# Mutating an antibody Fv against acyl carrier protein

The target was acyl carrier protein from Pseudomonadota: MSAPLGAQEERAWLDAPGVRGMMSRLLVENFDVEPHSLYSQARLDEDLCLDSLELVDFGMMLESQSGIELDVRVLNLAITLGDLADLVEAAQEMHKGGR

The starting Fv was: VH: EVQLVQSGGDLVQPGGSLRLSCAVSGFEKRMRSMTWVRQAPGRGLEWVSLIYRAGRSKYADSVKGRFTISRDNSKNTLYLQMNSLRVEDTAVYYCARFGYSLRNNILKNYWGQGTLVTVSS VL: DIQMTQSPSALSASVGDRVTITCQASQDIYSLLNWYQQKPGKAPKLLIYDASKLHTGVPSRFSGGGSGTDFTFTISSLQPEDIATYYCHQFYRSPFTFGQGTKVELK

Here is the predicted structure of the unmutated complex.
């Protein structure tokens, strides 16, 4: 495991298909997140600088774009960007029936 | 220590305009989500508006189209532009910062000292 | 809009009494609720955040509980300095509404 350098991963996150790319673009475009902060180990509070109001708003915007229901308690479990993406992907899988 | 220092309160006539300021002082590198809350004399607290770090904003229905929240990050200052003022806008206006870190729960919730806006003929 | 219904609107109690204030949200707000104390002429002061967590420096006689739609705020043993108006406030969804307040007075 090497220490992540934000710039090395940012293009992979921004160009990723599915929810990971959607999340990355939303964070940069609507939450003033610096693109170089987009890496799996980035902490939501310290590296992305999201506060509690921003994280809840992000969850609502992501629900609107993805069509899945997100439980705020699930979002509160995430520590890193990677954690958040994993939790949203798991919620998407629970949203069975082809969507 | 972070301090929120407010200015701009005044007596104005109905239909008038006023701009409130809230300067964030102390060791704050980046303004986070900021809000305005008001309290009419003898009444409870009423949320007025919020602006996120990225500049998106939200408003109570009672002020939509008349009030504009804004921020100047170079001056670390929050503003509330109030137009088409009505008697029922008379209140003490507070700026506040409600955000906290969800992970470590270190709370950075601060309130300004309040500034009185009186709308009267 | 999420309505926050706070009860009671006023109460009188003696020093040492247990005081309980309730707050009911019109829809699920999870734990996204704060409790504030306000004394006359002063800005509100945060006591409890995230429904149940005690803010730094707040005496342990203050506590909060609940989740979803039903929340409580308790002063285990009322002190003279606790005379104030108390507000709940949800920050889940705009408009970020307050309860109407509970005025606590000494008997």
């Amino acid at each position: 495991m090497s220490a992540p350098l934000g710039a090395q991963e940012e293009r992979a996150w921004l160009d990723a298909p599915g929810v990971r790319g959607m999340m990355s673009r939303l964070l940069v475009e609507n939450f003033d997140v610096e693109p170089h902060s987009l890496y799996s180990q980035a902490r939501l509070d310290e590296d992305l600088c999201l506060d509690s109001l921003e994280l809840v708003d992000f969850g609502m915007m992501l629900e609107s774009q993805s069509g899945i229901e997100l439980d705020v308690r699930v979002l509160n479990l995430a520590i890193t960007l990677g954690d958040l993406a994993d939790l949203v992907e798991a919620a998407q899988e629970m949203h069975k029936g082809g969507r | 220590e972070v301090q929120l220092v407010q200015s701009g309160g005044d007596l104005v006539q109905p239909g008038g305009s006023l701009r409130l300021s809230c300067a964030v002082s102390g060791f704050e590198k980046r303004m986070r989500s900021m809000t305005w809350v008001r309290q009419a004399p003898g009444r409870g607290l009423e949320w007025v508006s919020l602006i996120y770090r990225a500049g998106r904003s939200k408003y109570a229905d009672s002020v939509k189209g008349r009030f504009t929240i804004s921020r100047d990050n170079s001056k670390n200052t929050l503003y509330l532009q109030m137009n088409s003022l009505r008697v029922e806008d008379t209140a003490v206006y507070y700026c506040a910062r409600f955000g906290y870190s969800l992970r470590n729960n270190i709370l950075k919730n601060y309130w300004g000292q309040g500034t009185l806006v009186t709308v009267s003929s | 809009d999420i309505q926050m219904t706070q009860s009671p609107s006023a109460l009188s109690a003696s020093v040492g009494d247990r005081v309980t204030i309730t707050c009911q949200a019109s829809q699920d707000i999870y734990s996204l609720l704060n409790w504030y104390q306000q004394k006359p002429g002063k800005a509100p002061k945060l006591l409890i955040y995230d429904a149940s967590k005690l803010h730094t420096g707040v005496p342990s006689r203050f506590s909060g509980g609940g989740s979803g739609t039903d929340f409580t705020f308790t002063i285990s043993s009322l002190q003279p300095e606790d005379i104030a108006t108390y507000y709940c406030h949800q920050f889940y969804r705009s408009p970020f509404t307050f309860g109407q307040g509970t005025k606590v007075e000494l008997k």

The site was a mostly helical surface mixing acidic residues (D32, D45, D51, E54, D57) with hydrophobic ones (L53, V56, M60, V72). H: and L: mark the antibody's heavy and light chains, each numbered sequentially, and residues without a prefix are the target's.

Structures and binding changes alike came from a computational model, not from measurement. Each mutant was made from, and compared with, the best design so far, called the parent.

## 1. L:F91->L

L:F91 in CDR-L3 rested against L53. With leucine there, the mutant was predicted to bind better, and it became the parent. Leucine kept the L53 contact, and H:R32 gained packing against C49. A smaller, more flexible hydrophobe may have fitted beside L53 more easily than a ring.

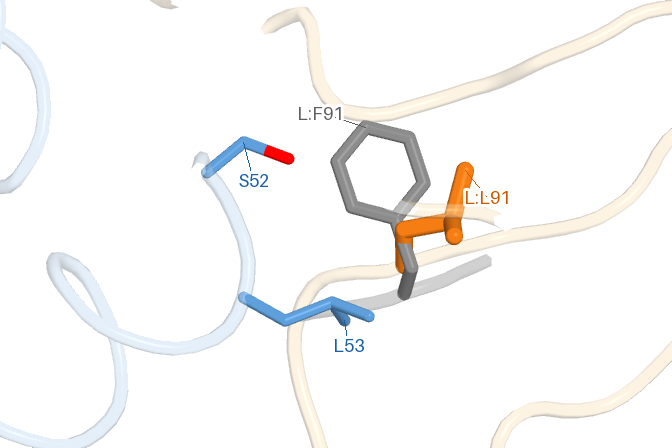
L:F91->L beside S52 and L53, with the old side chain gray, the new one orange and target residues blue. Only one of the repeated predictions is pictured each time, with dashes for its possible hydrogen bonds; the text follows the consensus of the predictions, so the two can differ.

## 2. L:Y92->N

L:Y92 in CDR-L3 covered V56, M60 and V72. The modelled effect of asparagine was reduced binding. It only grazed V56 and M60, although L:Y30 picked up D71 and L:L32 picked up V72. A short polar amide was probably a poor cover for this greasy patch.

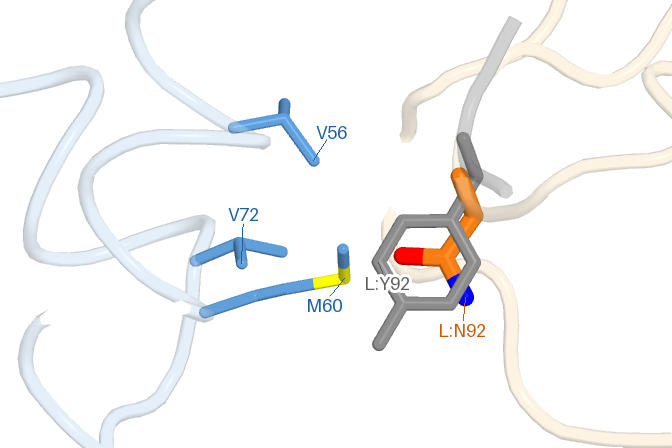
L:Y92->N with V56, M60 and V72.

## 3. H:Y52->K, H:R103->Y

H:Y52 in CDR-H2 lay against L53, E54 and D57, while H:R103 in CDR-H3 touched I79. Per the model, the pair probably lowered affinity. The Fv adopted a different pose, with H:K52 reaching E34 and the D32 backbone, and H:Y103 hydrogen-bonding to R25 and E29. Losing the ring over L53 may have loosened the original pose, but neither mutation was tested alone.

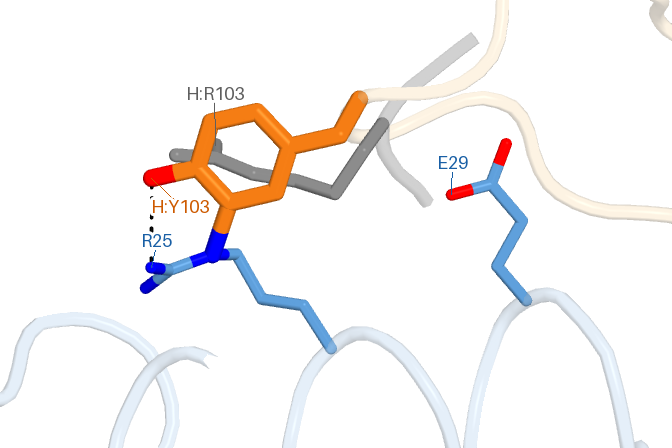
H:R103->Y near R25 and E29, with the old binder laid onto the new pose.

## 4. H:R30->P, H:A54->R, L:Y30->V

H:R30 in CDR-H1 formed a salt bridge with D32, H:A54 in CDR-H2 touched F31, and L:Y30 in CDR-L1 lay on V72 and R73. With all three changed, predicted affinity fell sharply. Proline made no lasting contact, and H:R32 lost C49. H:R54 engaged D32 and E34, while valine kept both of the tyrosine's partners. The new salt bridge apparently could not offset the losses in CDR-H1, though the blame could not be divided.

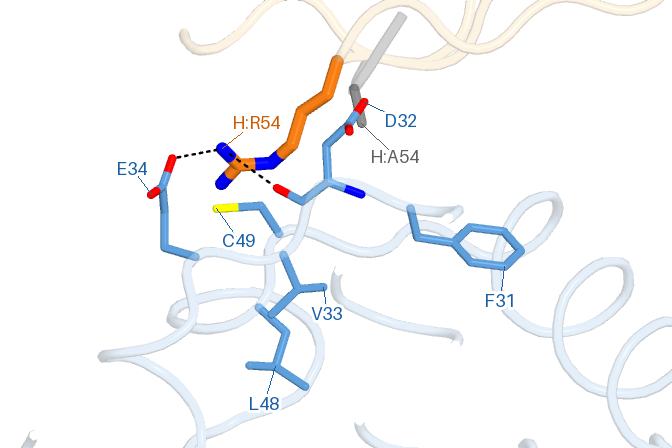
H:A54->R near F31, D32 and E34, with the old binder laid onto the new pose.

## 5. H:L50->N, H:L102->A, L:Y30->R

H:L50 in CDR-H2 brushed L53, H:L102 in CDR-H3 sat against S52 and L55, and L:Y30 covered V72 and R73. On this prediction, the three mutations would make binding much weaker. The model could not place the Fv reliably, so there were no new contacts to read. Removing two leucines while putting a positive charge near R73 was a plausible cause.

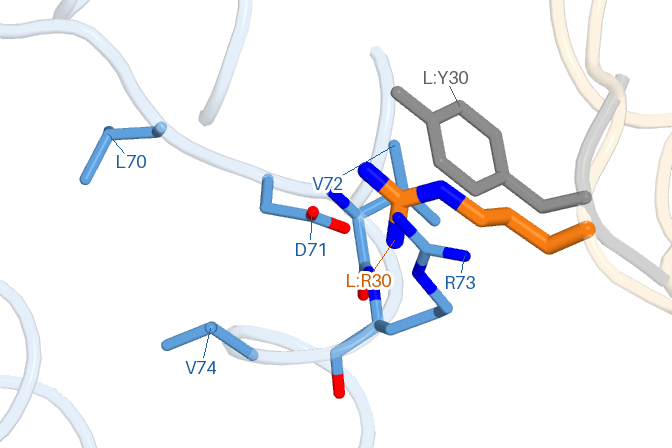
L:Y30->R near D71, V72 and R73, with the mutant laid onto the parent's pose.

## 6. L:R93->G

L:R93 in CDR-L3 leaned on M60. From what the model said, glycine likely had little effect on binding, and the parent was kept. The M60 contact disappeared, H:R32 let go of C49, and H:L50 settled against L53. The arginine's contact seemed dispensable.

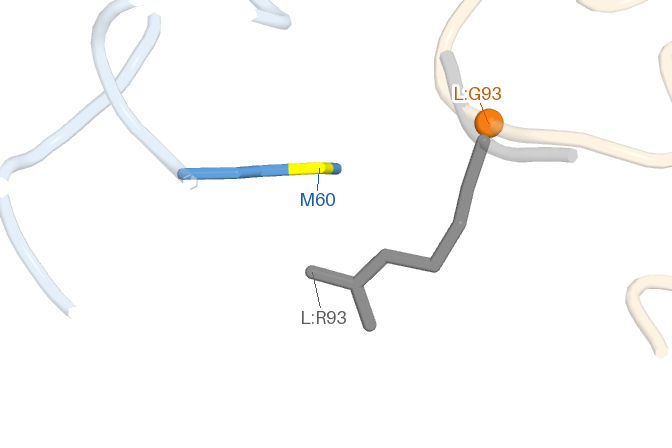
L:R93->G beside M60.

## 7. H:R30->S, H:R32->Y, H:Y100->G

In CDR-H1, H:R30 paired with D32, and H:R32 touched C49 and bonded to its backbone. H:Y100 in CDR-H3 lay against S52 and hydrogen-bonded to it through its main chain. The mutant was likely a poorer binder than the parent, by the model's estimate. Serine had no stable partner, H:Y32 rested on D51, and glycine kept the S52 hydrogen bonds. Stripping two arginines from a loop facing an acidic surface may have been too costly.

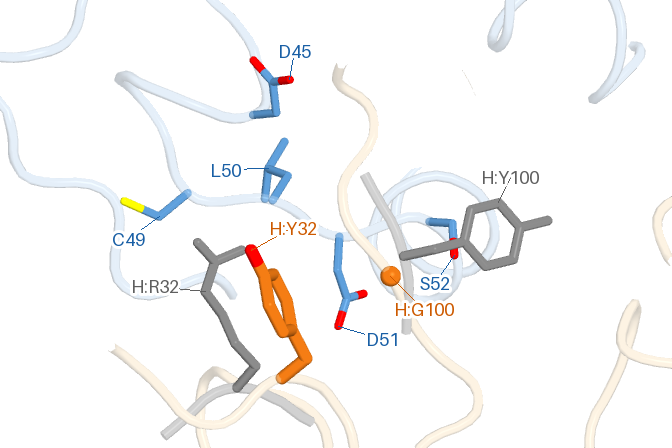
H:Y100->G and H:R32->Y near C49, D51 and S52.

## 8. H:R53->K

H:R53 in CDR-H2 bonded to the backbones of F31, L48 and C49, touched D32 and C49, and formed a salt bridge with E54. Predicted binding with lysine was comparable, and the parent stayed. Lysine bonded to the F31 and D32 backbones and still touched C49, but held E54 only through its own main chain. A long cation seemed sufficient, even without that salt bridge.

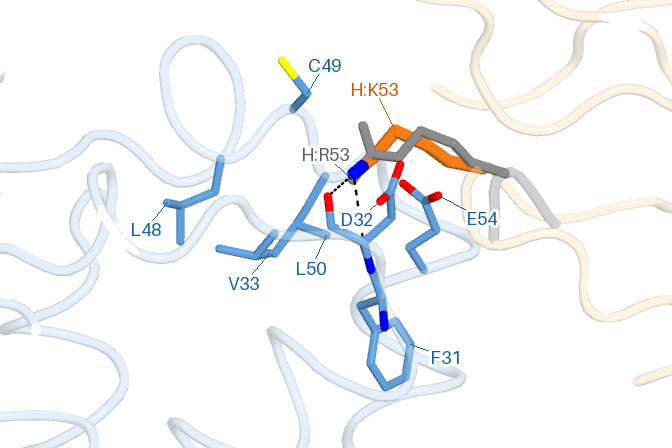
H:R53->K among F31, D32, C49 and E54.

## 9. H:R103->K

H:R103 contacted I79. Per the model, lysine left affinity about where it was, so it was not adopted. It touched I79 too, while H:R32 lost some packing against C49. Either side chain could presumably supply the aliphatic stem for this contact.

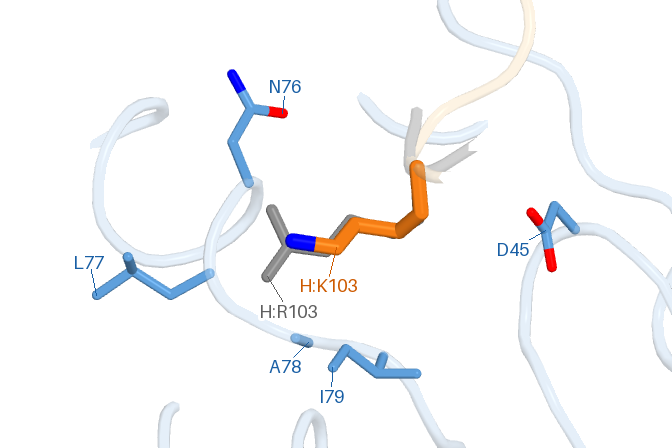
H:R103->K near D45 and I79.

## 10. H:R53->S

This mutation replaced the arginine that tied E54 to the F31, L48 and C49 backbones. Computed affinity fell. Serine hydrogen-bonded to E54 but reached none of those backbones, and H:R56 lost its bond to N30. Together with the lysine result, this suggested that the position needed length, positive charge or both.

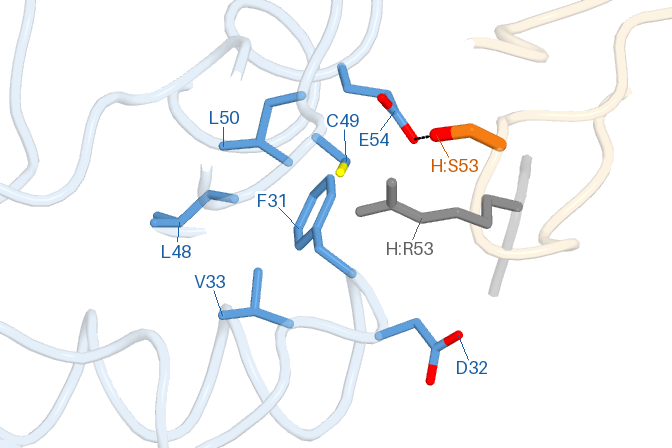
H:R53->S among F31, L48, C49 and E54.

## 11. L:L91->Y

L:L91 sat against L53. On this prediction, tyrosine would weaken binding. It still touched L53, and L:L32 gained V72, so the contacts did not explain the drop. Both aromatics tried here trailed leucine, which hinted at limited room for a ring.

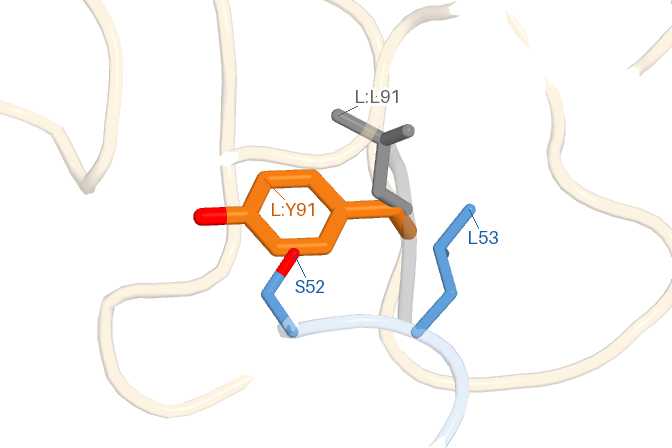
L:L91->Y beside S52 and L53.

## 12. H:L102->S

H:L102 contacted S52 and L55. The model suggested that serine made little difference to binding, and the parent was retained. Serine only skimmed N76 and A78. H:R30 gained C49 and H:S101 gained packing against D45, while H:R32 and H:R56 each lost a bond to the target backbone. These shifts may have roughly cancelled.

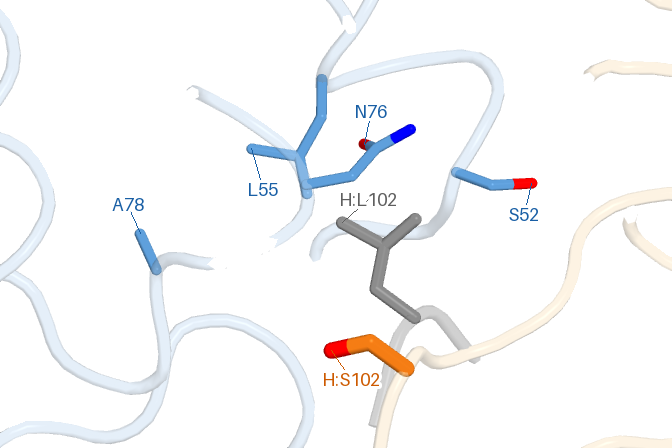
H:L102->S with S52, L55, N76 and A78.

## 13. H:Y100->H, H:R103->M, L:Y92->I

H:Y100 held S52, H:R103 touched I79, and L:Y92 spanned V56, M60 and V72. The triple mutant was predicted to be a poorer binder. Histidine stayed on S52 but lost the backbone-to-backbone bond, methionine moved to L44 and L55, and H:S101 lost its bond to D45. Isoleucine barely reached the tyrosine's patch. That echoed mutant 2, although the CDR-H3 losses could have mattered as much.

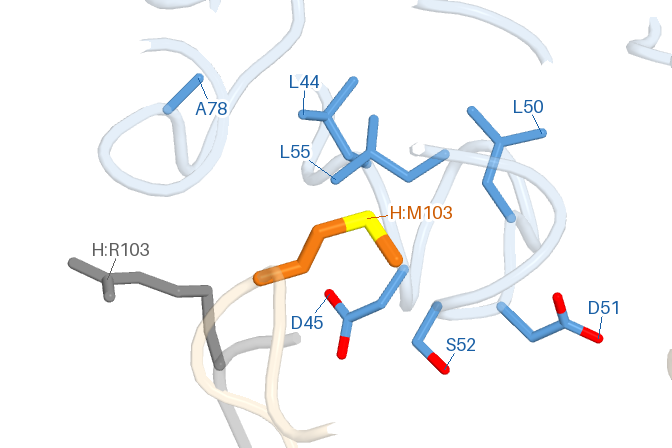
H:R103->M near L44, D45 and L55.

## 14. H:R32->Y, H:Y100->G, H:N105->R

H:R32 held C49 and H:Y100 held S52, whereas H:N105 in CDR-H3 had no regular partner. Modelled binding improved, and this mutant became the parent. H:Y32 grazed D51, glycine preserved the S52 hydrogen bonds, and H:R105 made no persistent contact. H:R30 gained a bond to the C49 backbone, while H:R53 and H:A54 added contacts with E54.

Mutant 7 shared the first two mutations, so the difference lay in keeping H:R30, adding H:R105, or both. Either would have left more positive charge facing the acidic target.

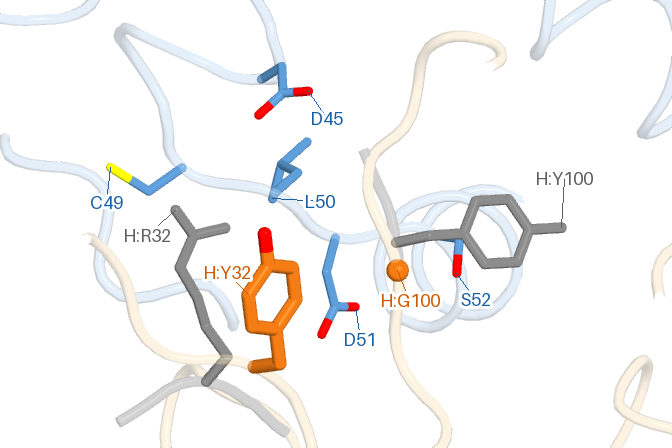
H:Y100->G and H:R32->Y near C49, D51 and S52.

## 15. H:S57->T, L:S31->N

Neither H:S57 in CDR-H2 nor L:S31 in CDR-L1 touched the target consistently. Per the model, the pair probably boosted affinity, and both were carried forward in the new parent. Threonine remained out of contact, asparagine reached R73, and H:S33 gained packing against L53. The longer side chain at L:31 may have extended the interface, but its contribution was not isolated.

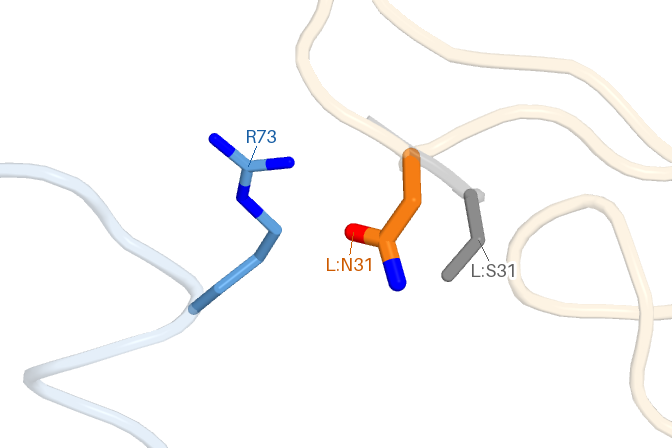
L:S31->N beside R73.

## 16. H:G100->V

H:G100 hydrogen-bonded to S52 through its main chain. With valine, predicted affinity dropped steeply. Those bonds survived, but H:R105 lost the contacts with N76 and A78 that it had acquired in the current parent. Tyrosine had been accommodated here earlier, so bulk alone was an unlikely explanation. Valine's branching next to the backbone may have reshaped CDR-H3.

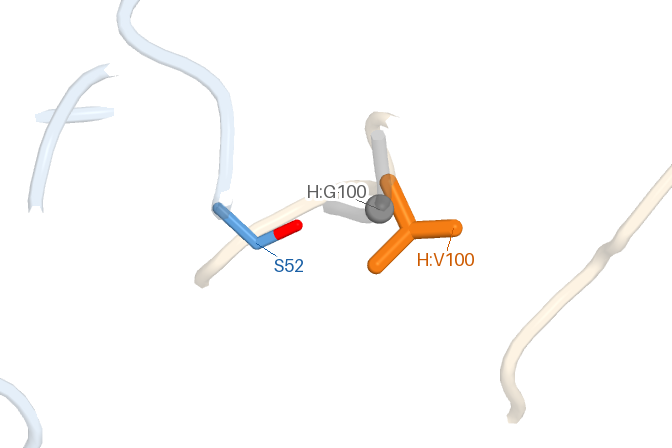
H:G100->V beside S52.

## 17. H:R56->F, L:Y30->V, L:L32->Y

H:R56 in CDR-H2 formed a salt bridge with D57. In CDR-L1, L:Y30 covered D71, V72 and R73, and L:L32 touched V56 and V72. On this prediction, the combination would make binding far weaker. Phenylalanine merely brushed N30, valine kept only R73, and L:Y32 added R73 to the leucine's contacts. H:R30 left D45 and C49 for D32, while H:R53 picked up D45. The lost D57 bridge and thinner coverage at L:30 were both plausible causes.

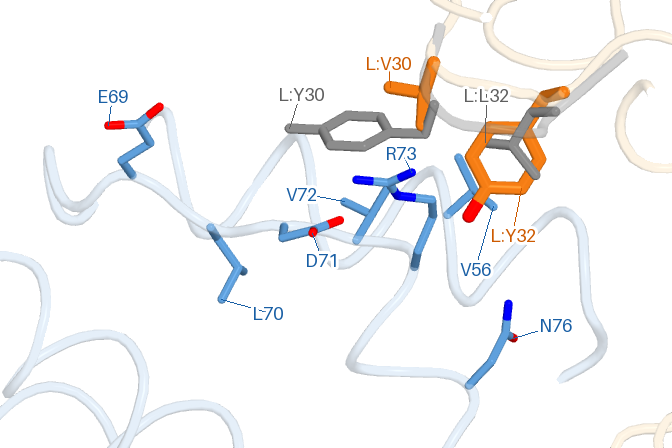
L:L32->Y and L:Y30->V near V56, D71, V72 and R73.

## 18. H:F98->I, H:G99->N

In CDR-H3, H:F98 lightly touched S52 and L53, and H:G99 lightly touched those two and D51. From what the model said, the pair likely diminished binding. Isoleucine grazed L53, while asparagine pressed against D51 and hydrogen-bonded to S52. However, H:Y32 lost D51, H:S33 lost L53, and H:R30 lost its D45 salt bridge. The added side chain may have crowded out CDR-H1.

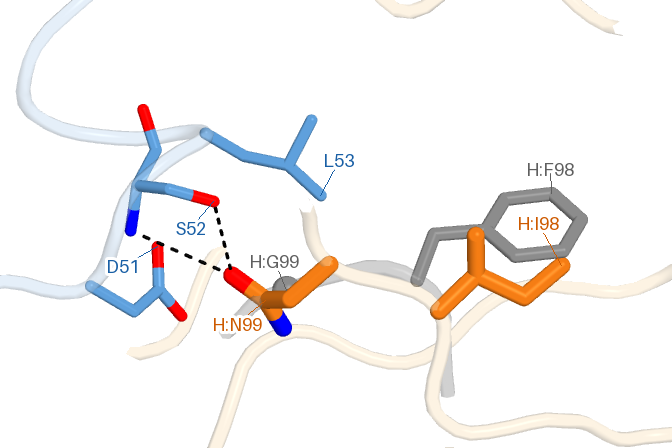
H:G99->N and H:F98->I near D51, S52 and L53.

## The best design and what the target wanted

Mutant 15 was the best overall, with a confidently modelled interface and far better predicted binding than the start. It carried H:R32->Y, H:S57->T, H:Y100->G, H:N105->R, L:S31->N and L:F91->L.

Its sequence was: VH: EVQLVQSGGDLVQPGGSLRLSCAVSGFEKRMYSMTWVRQAPGRGLEWVSLIYRAGRTKYADSVKGRFTISRDNSKNTLYLQMNSLRVEDTAVYYCARFGGSLRNRILKNYWGQGTLVTVSS VL: DIQMTQSPSALSASVGDRVTITCQASQDIYNLLNWYQQKPGKAPKLLIYDASKLHTGVPSRFSGGGSGTDFTFTISSLQPEDIATYYCHQLYRSPFTFGQGTKVELK

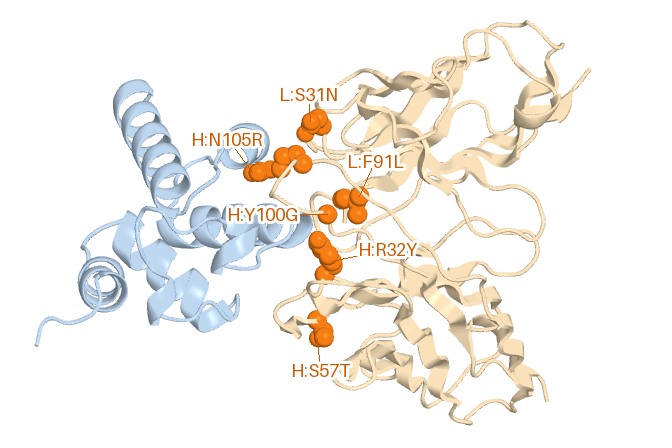
The final complex, with the target pale blue, the binder pale orange and side chains that differ from the start as orange spheres.

The predictions favored long, positive heavy-chain side chains facing the acidic residues and exposed backbone. The clearest case was H:53, where arginine or lysine served near F31, C49 and E54. In the final design, H:R30 also paired with D45, H:R56 with D57 and H:R103 with E46, while H:R105 held N76 and A78, though support for these came largely from combined mutations.

At the center, they favored H:S33 bonded to D51, glycine's main chain at H:100 bonded to S52, and H:Y52 with a compact leucine at L:91 around L53. On the light-chain side, they favored tyrosines at L:92 and L:30 over the surface from M60 to R73. L:93 and H:102 tolerated small residues when tested.

The predictions argued against aromatics at L:91, asparagine at L:92, serine at H:53 and valine at H:100. They also disfavored combinations that removed H:R30, H:Y52, H:R56 or L:Y30, or replaced H:F98 and H:G99, even when the replacements made new contacts of their own.